Editing a nanobody against an MmcQ-like protein

The target is an MmcQ-like protein from Alistipes indistinctus, possibly a single domain of it: MDILELREYCLALPLAEETTPFDEMTLVYKVAGKMFLLTDMADFRWINVKCDPDRAVELRDRYAEVKEGYHMNKRHWNTVDMAGNLPEPLIREWILDSYRLVVNSLPRAKRETLLRLLEEDKT

The starting nanobody, numbered sequentially rather than by an antibody scheme: QVQLVESGGGLVQAGGTLKLSCAASGSSLSDLLVAWYRQAPGKQRELVASIPLHGRNRYADSVKGRFTISKDNAENTLYLRMNSLKPEDTAVYYCKALDPGLFEDPEYWGQGTQVTVSS

A model of the two together, with the target as the first chain:
């Protein structure tokens, strides 16, 4: 998966936005103002995704390509090496899981709307 | 709440050196993305240096080889060492932090410190 494919996938998620809120090279994908993926536009090798804390530890133990988040809360963020041997469908699943974690943290009305839109996009 | 307080600015002659500090409180710098910005009179705020997610520190082309960004997680302080200062470096310098924490992703700015470089 390259950065154009990543961009396409992330922006296909309901109401996802692309921003550069930190410096001009840190690419951030948000939904409802909250980040679900960070990467580096200048050196696209790593993505950072939110993960359930217990699952984050399990994934780090299971996959050599999965590390603690750098410069972010290590309980909720994993760093994924995009240059490794991970199957692309697994990376897509982890991105979607991160998106869902953010959506599930939203107030009920907005959460239900976005989950519904996510389901409709799959049909 | 993260608070950022810059210090170390002042008046310096061209060719001189300054070291700026940004003391952080309310969160650990090890959990933050951090950068230095500057704004000269009548100009937009511009990136000077950043500590990226991965790899080497980044610098604006105009300061490469002269400025060094660093952070000390034990002292919770971000630094900018500025060597070979030029009149063009005259600006208010701002510390910025992004907290990619739980479900709030706030950006924090300091109030700035003035750097004036005389010819």

Every structure and binding effect described here is computed, and none has been measured.

1. What do L53->T + L98->G do to the starting design, our first reference? Result: The variant is a poorer predicted binder. In CDR2, L53 lies against target T26, L38 and T39, whereas threonine hydrogen-bonds to target N48 and touches M72. In CDR3, glycine gives up leucine's contact with target M35 and only grazes F22. Lost hydrophobic packing may be the cost, though either edit could be responsible.

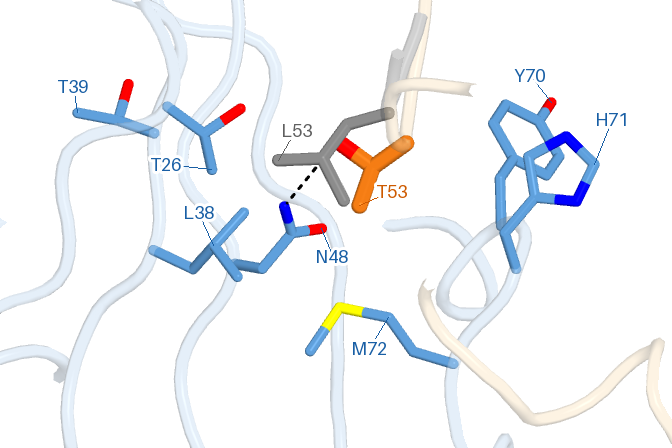
L53->T, with the old side chain in gray, the new one in orange and target residues, including L38, N48 and M72, in blue. Here and below, any dashes link polar atoms that lie close in one sampled model; the text follows the consensus of the predictions, so the two can differ.

2. How does the nanobody fare with L53->K + K96->R? Result: The pair is expected to reduce affinity. Lysine leaves leucine's site to reach target Y70 and the backbone of G69. In CDR3, arginine keeps K96's hydrogen bond to the backbone of target P21 and adds one to F22. Binder L33 and P52 both lose contact with target H71, which may offset those gains.

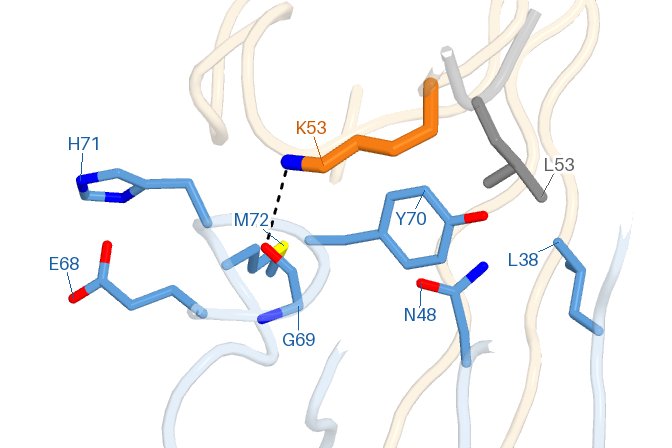
L53->K beside target G69, Y70 and H71.

3. What about L53->F alone? Result: The edit is predicted to be harmless, with no clear gain. The ring keeps target T39 and trades T26 and L38 for D40 and N48. The site appears to have room for a larger hydrophobic group without rewarding it. The reference stays as it is.

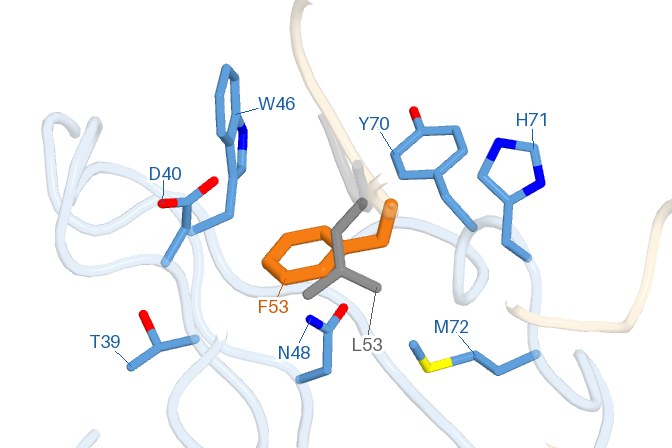
L53->F beside target T39, D40 and N48.

4. How does CDR3 respond to E104->S + D105->E? Result: The calculation disfavors the pair. Serine loses E104's salt bridge to target K34 and finds no steady partner. The longer acid at 105 leaves target M35 and merely brushes G33. Giving up both the charge pairing and the packing is a plausible cause.

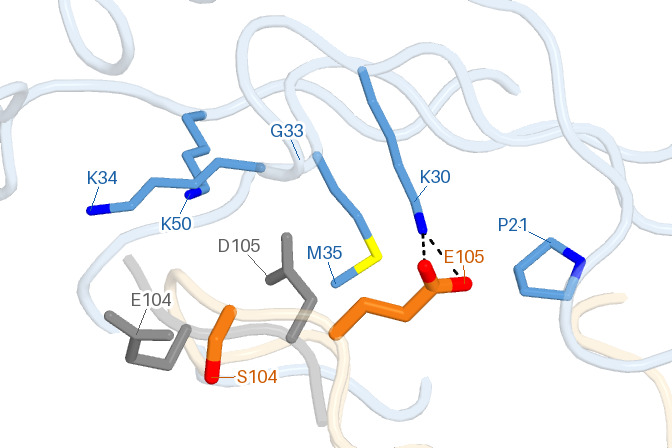
E104->S + D105->E near target G33, K34 and M35.

5. What is the effect of D31->N + F103->L? Result: Together they are predicted to be harmful. Position 31, in CDR1, hardly reaches the target with either side chain. In CDR3, leucine still touches target S105, but F103's backbone hydrogen bond to target K34 is gone, as are the contacts of binder L33 and P52 with target H71. The two edits cannot be separated here.

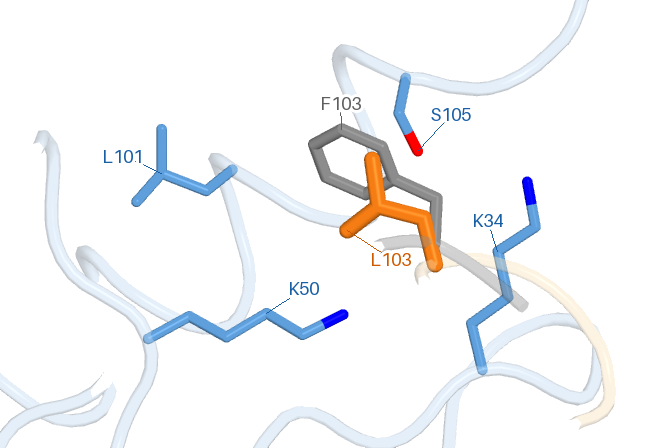
F103->L near target K34 and S105.

6. What happens with P52->L + L98->F? Result: This is a far poorer predicted binder. In the reference, the backbone of P52 in CDR2 hydrogen-bonds to target H71, and L98 rests on target F22 and M35. The variant cannot be placed reliably on the target, so there are no new contacts to interpret. Crowding or an altered loop shape is only a guess.

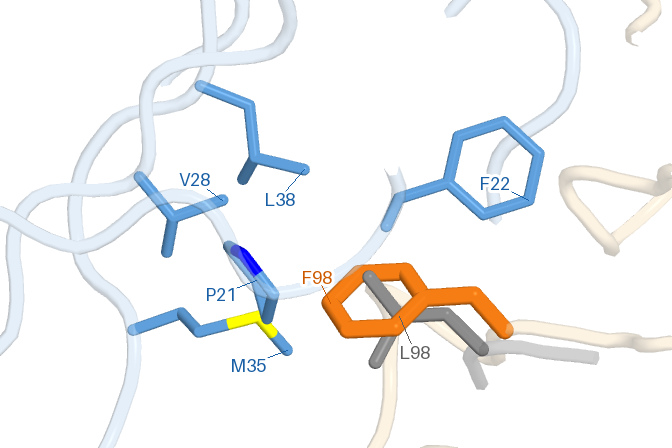
L98->F near target F22 and M35.

7. How does L53->E compare? Result: It is expected to enhance affinity, and the variant becomes the reference. Glutamate keeps leucine's contact with target L38 and adds hydrogen bonds to N48 and the backbone of Y70, H71 and M72. Binder residues 31 to 33 also gain contacts along that target loop. A carboxylate can accept hydrogen bonds from several backbone NH groups at once, which probably explains its advantage over leucine and phenylalanine.

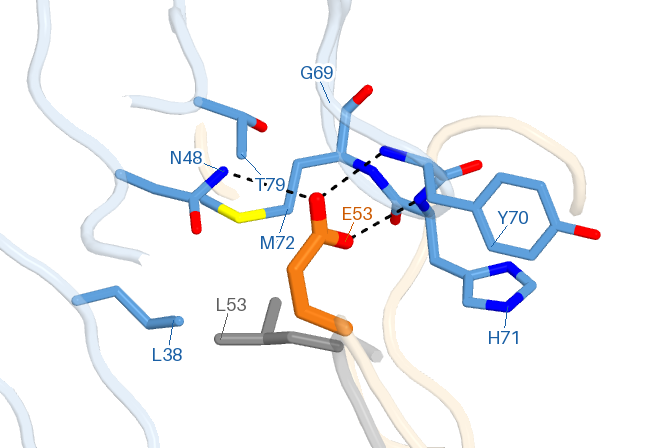
L53->E with target N48, Y70, H71 and M72.

8. What follows from L102->I + D105->P? Result: The calculation strongly disfavors them. L102's backbone hydrogen bonds to target K50 and H76 disappear, and isoleucine only skims M35. Proline still touches target M35 but loses the hydrogen bond to its backbone and the salt bridge that D105 now makes with target K50. Both residues restrict backbone shape, so CDR3 may be unable to present its polar groups as before.

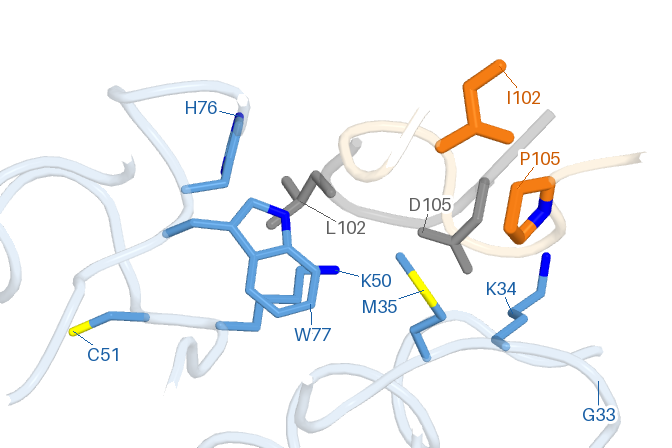
L102->I + D105->P near target M35, K50 and H76.

9. What do P100->T + G101->S do in CDR3? Result: The variant is a better predicted binder, and both edits carry forward. The old residues both hydrogen-bond through their backbones to target W77. Threonine gives up W77 and M35, keeps M72 and bonds to the backbone of N73, while serine makes only glancing contacts. Binder D31 gains a hydrogen bond to target N73, and F103 one to target K50. The benefit may come from this wider rearrangement.

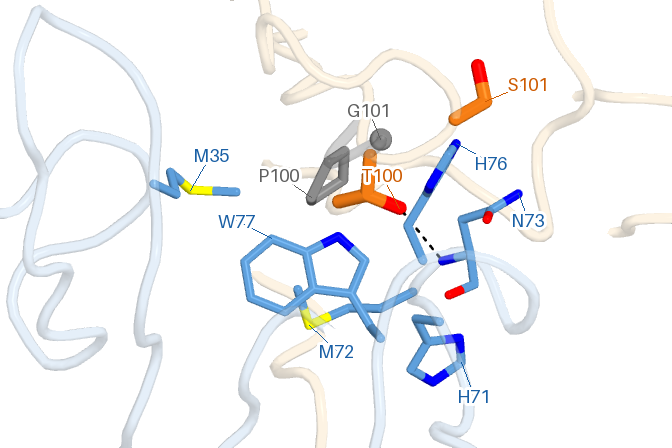
P100->T + G101->S near target M72, N73 and W77.

10. How does CDR1 take S30->G + D31->Y? Result: The pair is predicted to be very harmful. Position 30 stays at the fringe of the interface. Tyrosine still touches target N73 but lacks aspartate's hydrogen bond to it. Farther off, binder E53 loses target N48 and F103 loses its bond to target K50, suggesting that the disturbance spreads beyond CDR1.

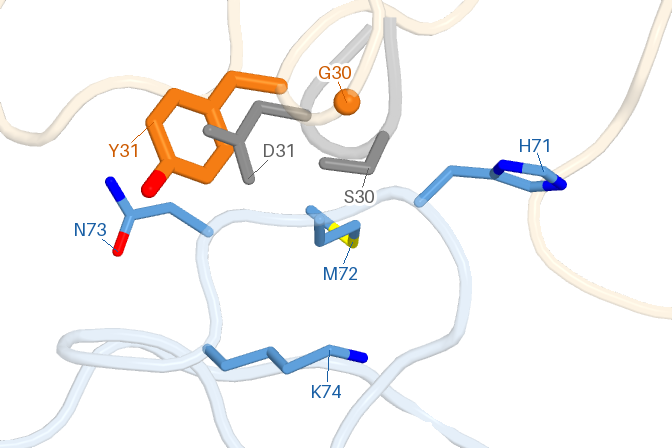
S30->G + D31->Y near target H71, M72 and N73.

11. What is the outcome of E53->L + F103->Y? Result: Affinity is expected to fall sharply. Leucine settles against target L38, T39 and M72, and all of glutamate's hydrogen bonds vanish. Tyrosine keeps target S105 but loses K50, L101 and V102, and its backbone bond moves from K50 to K34. Undoing the glutamate likely matters, although the tyrosine may contribute too.

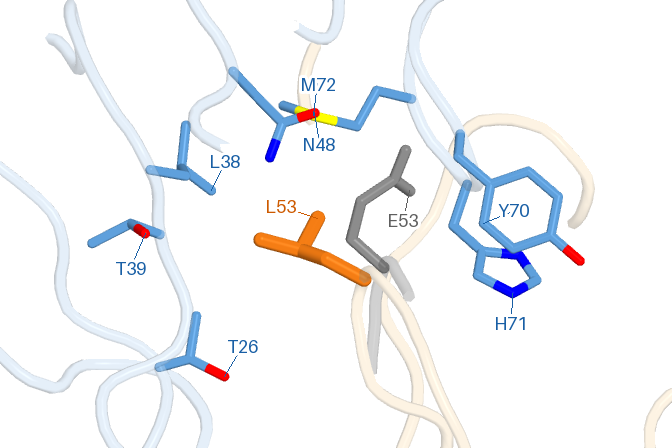
E53->L near target L38, T39 and M72.

12. How does T100->N fare on its own? Result: It makes a much poorer predicted binder. Asparagine keeps threonine's contacts with target M72 and N73 and even adds W77. Elsewhere, the hydrogen bonds from binder D31 to target N73 and from binder F103 to target K50 are lost, but other bonds appear. The contacts do not explain so large a drop.

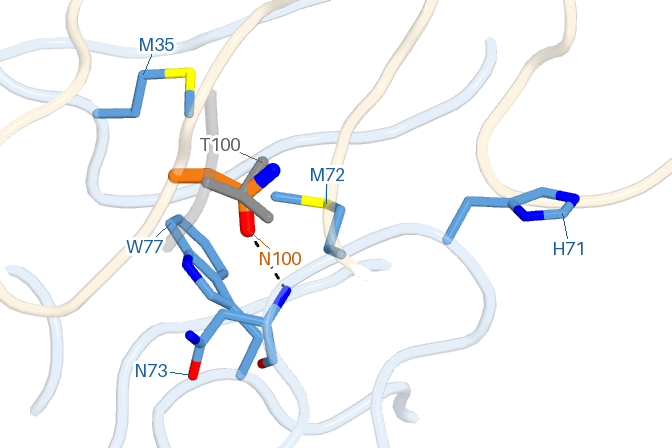
T100->N near target M72, N73 and W77.

13. What does F103->L do by itself? Result: The calculation is essentially indifferent, and the reference keeps F103. Leucine retains the packing and backbone hydrogen bond with target K50 while losing L101, V102 and S105. The ring's reach to that target helix therefore seems dispensable in this setting.

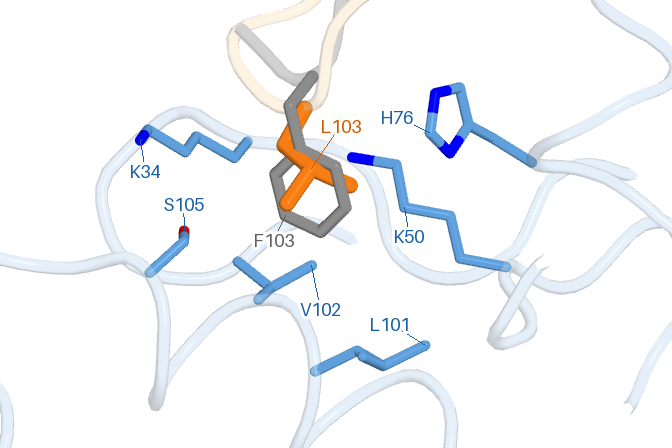
F103->L with target K50, L101, V102 and S105.

14. What about E53->L + H54->F in CDR2? Result: The combination is strongly disfavored by the calculation. Phenylalanine keeps histidine's contacts with target W46 and T79 and adds Y70. Leucine returns to target L38 and T39, abandoning glutamate's hydrogen bonds. Whatever the ring contributes, it does not appear to make up for them.

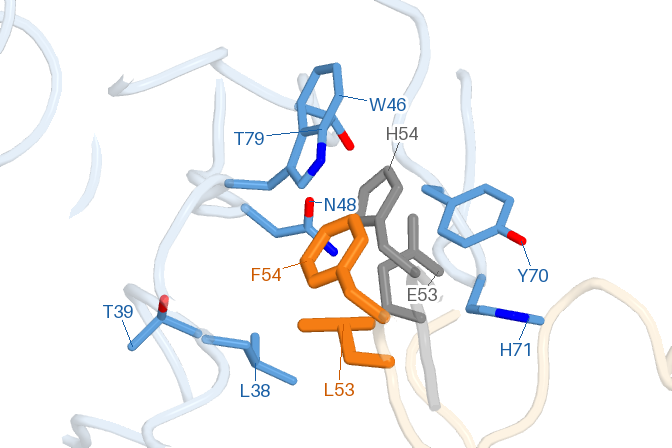
E53->L + H54->F near target L38, T39, W46 and Y70.

15. How do D31->N + S50->T perform? Result: They are predicted to be helpful, giving a new reference. Both positions actually loosen: residue 31 loses its hydrogen bond to target N73, and residue 50, in CDR2, loses its bond to target D23. Meanwhile binder L32 gains a backbone bond with target H71, and R58 a bond to target T26. The contacts offer no clear explanation. D31->N also appears in the disfavored variant 5, so its value may depend on context.

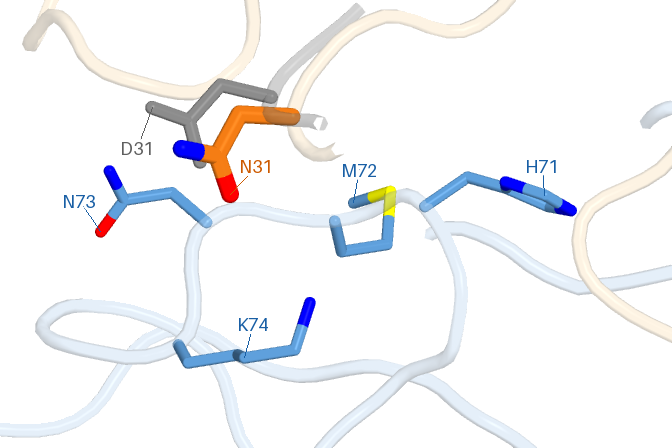
D31->N near target H71, M72, N73 and K74.

16. What comes of E53->I + R58->M? Result: A large loss of affinity is expected. Isoleucine lies against target L38, T39, D40 and M72 and bonds through its backbone to D40, but loses glutamate's bonds to the Y70 to M72 backbone. At 58, also in CDR2, methionine keeps target M25 but cannot replace arginine's salt bridges to D23 and D40 or its hydrogen bond to T26. Removing two polar anchors at once is the likely cause.

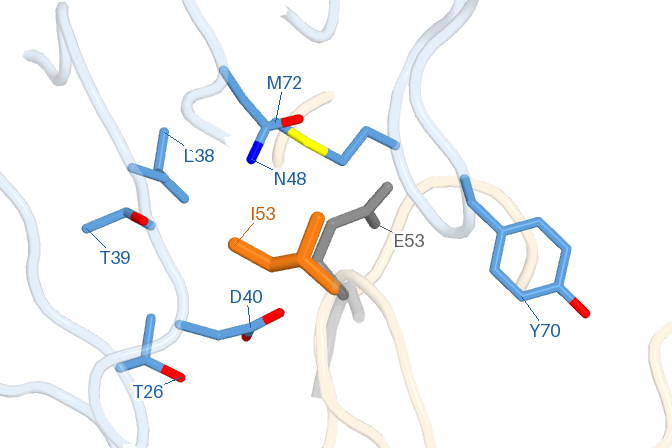
E53->I near target L38, T39, D40 and M72.

17. What is the effect of L98->I + E104->D? Result: The calculation favors the pair, and both join the reference. Isoleucine stays on target P21 and F22 but releases M35. In the preceding reference E104 only grazes target K34, whereas the shorter aspartate sits against it and forms a salt bridge. That pairing may help, as may a new contact between binder L47 and target F22, but neither edit is tested alone.

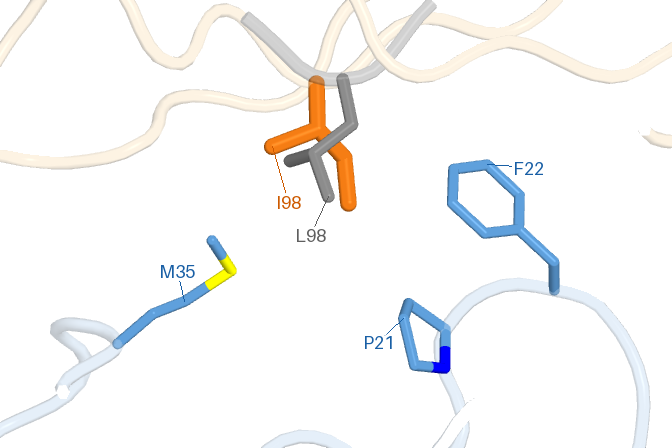
L98->I with target P21, F22 and M35.

18. How do N31->D + E53->L compare? Result: The variant is a poorer predicted binder. Aspartate makes the same hydrogen bond to target N73 that asparagine now does. Leucine touches target L38 and M72 but loses the backbone bonds to Y70 and H71. With so little changing at 31, position 53 is the likelier cause.

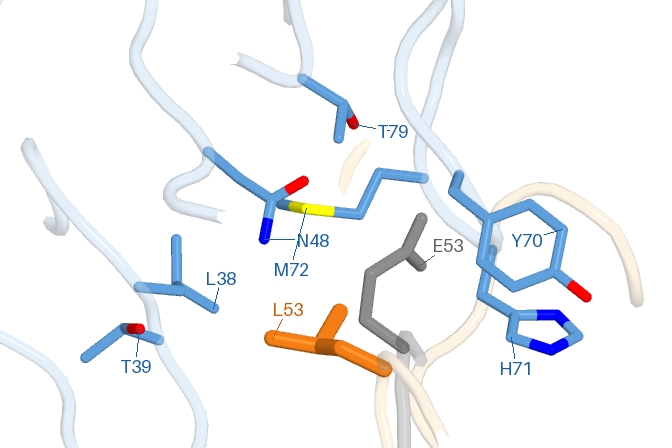
E53->L near target L38, Y70, H71 and M72.

The best design is variant 17, a far better predicted binder than the start, with a confidently modelled interface. It carries D31->N + S50->T + L53->E + L98->I + P100->T + G101->S + E104->D.

Its sequence is: QVQLVESGGGLVQAGGTLKLSCAASGSSLSNLLVAWYRQAPGKQRELVATIPEHGRNRYADSVKGRFTISKDNAENTLYLRMNSLKPEDTAVYYCKAIDTSLFDDPEYWGQGTQVTVSS

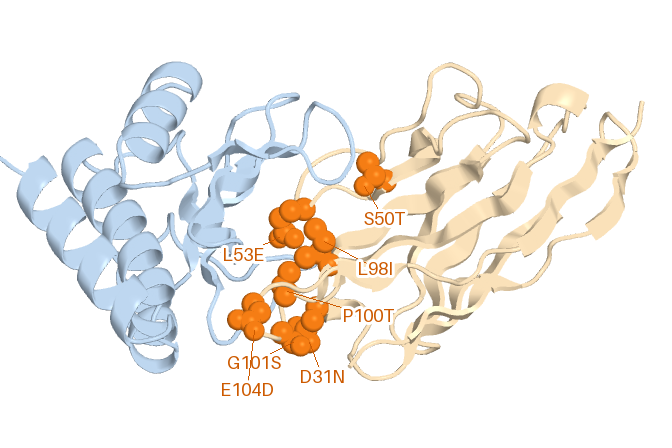
The final complex, with the target in pale blue, the binder in pale orange and side chains that differ from the start as orange spheres.

What does this target want from a binder? Most clearly, the predictions favor glutamate at binder position 53, accepting hydrogen bonds from the target backbone around Y70 and H71. Every variant that replaces it with leucine or isoleucine is disfavored, although each also carries a second edit. Along the same target loop, they favor small polar residues at N73: asparagine or aspartate at binder 31, and threonine rather than asparagine at binder 100.

Target F22 is met by hydrophobic side chains at binder positions 33, 35, 47 and 98, while binder Y37 and K96 hydrogen-bond to the backbone of target P21. Binder H54 rests against target W46, Y70 and T79. Charges pair up across the interface: binder R58 with target D23 and D40, binder D104 with target K34, and binder D105 with target K50. At binder 103, the backbone bond to target K50 seems to matter more than the aromatic ring.

On the evidence of paired edits, the predictions argue against removing those charges, placing glycine or phenylalanine at binder 98, putting tyrosine at 31, or replacing P52. They also discourage isoleucine at 102 together with proline at 105.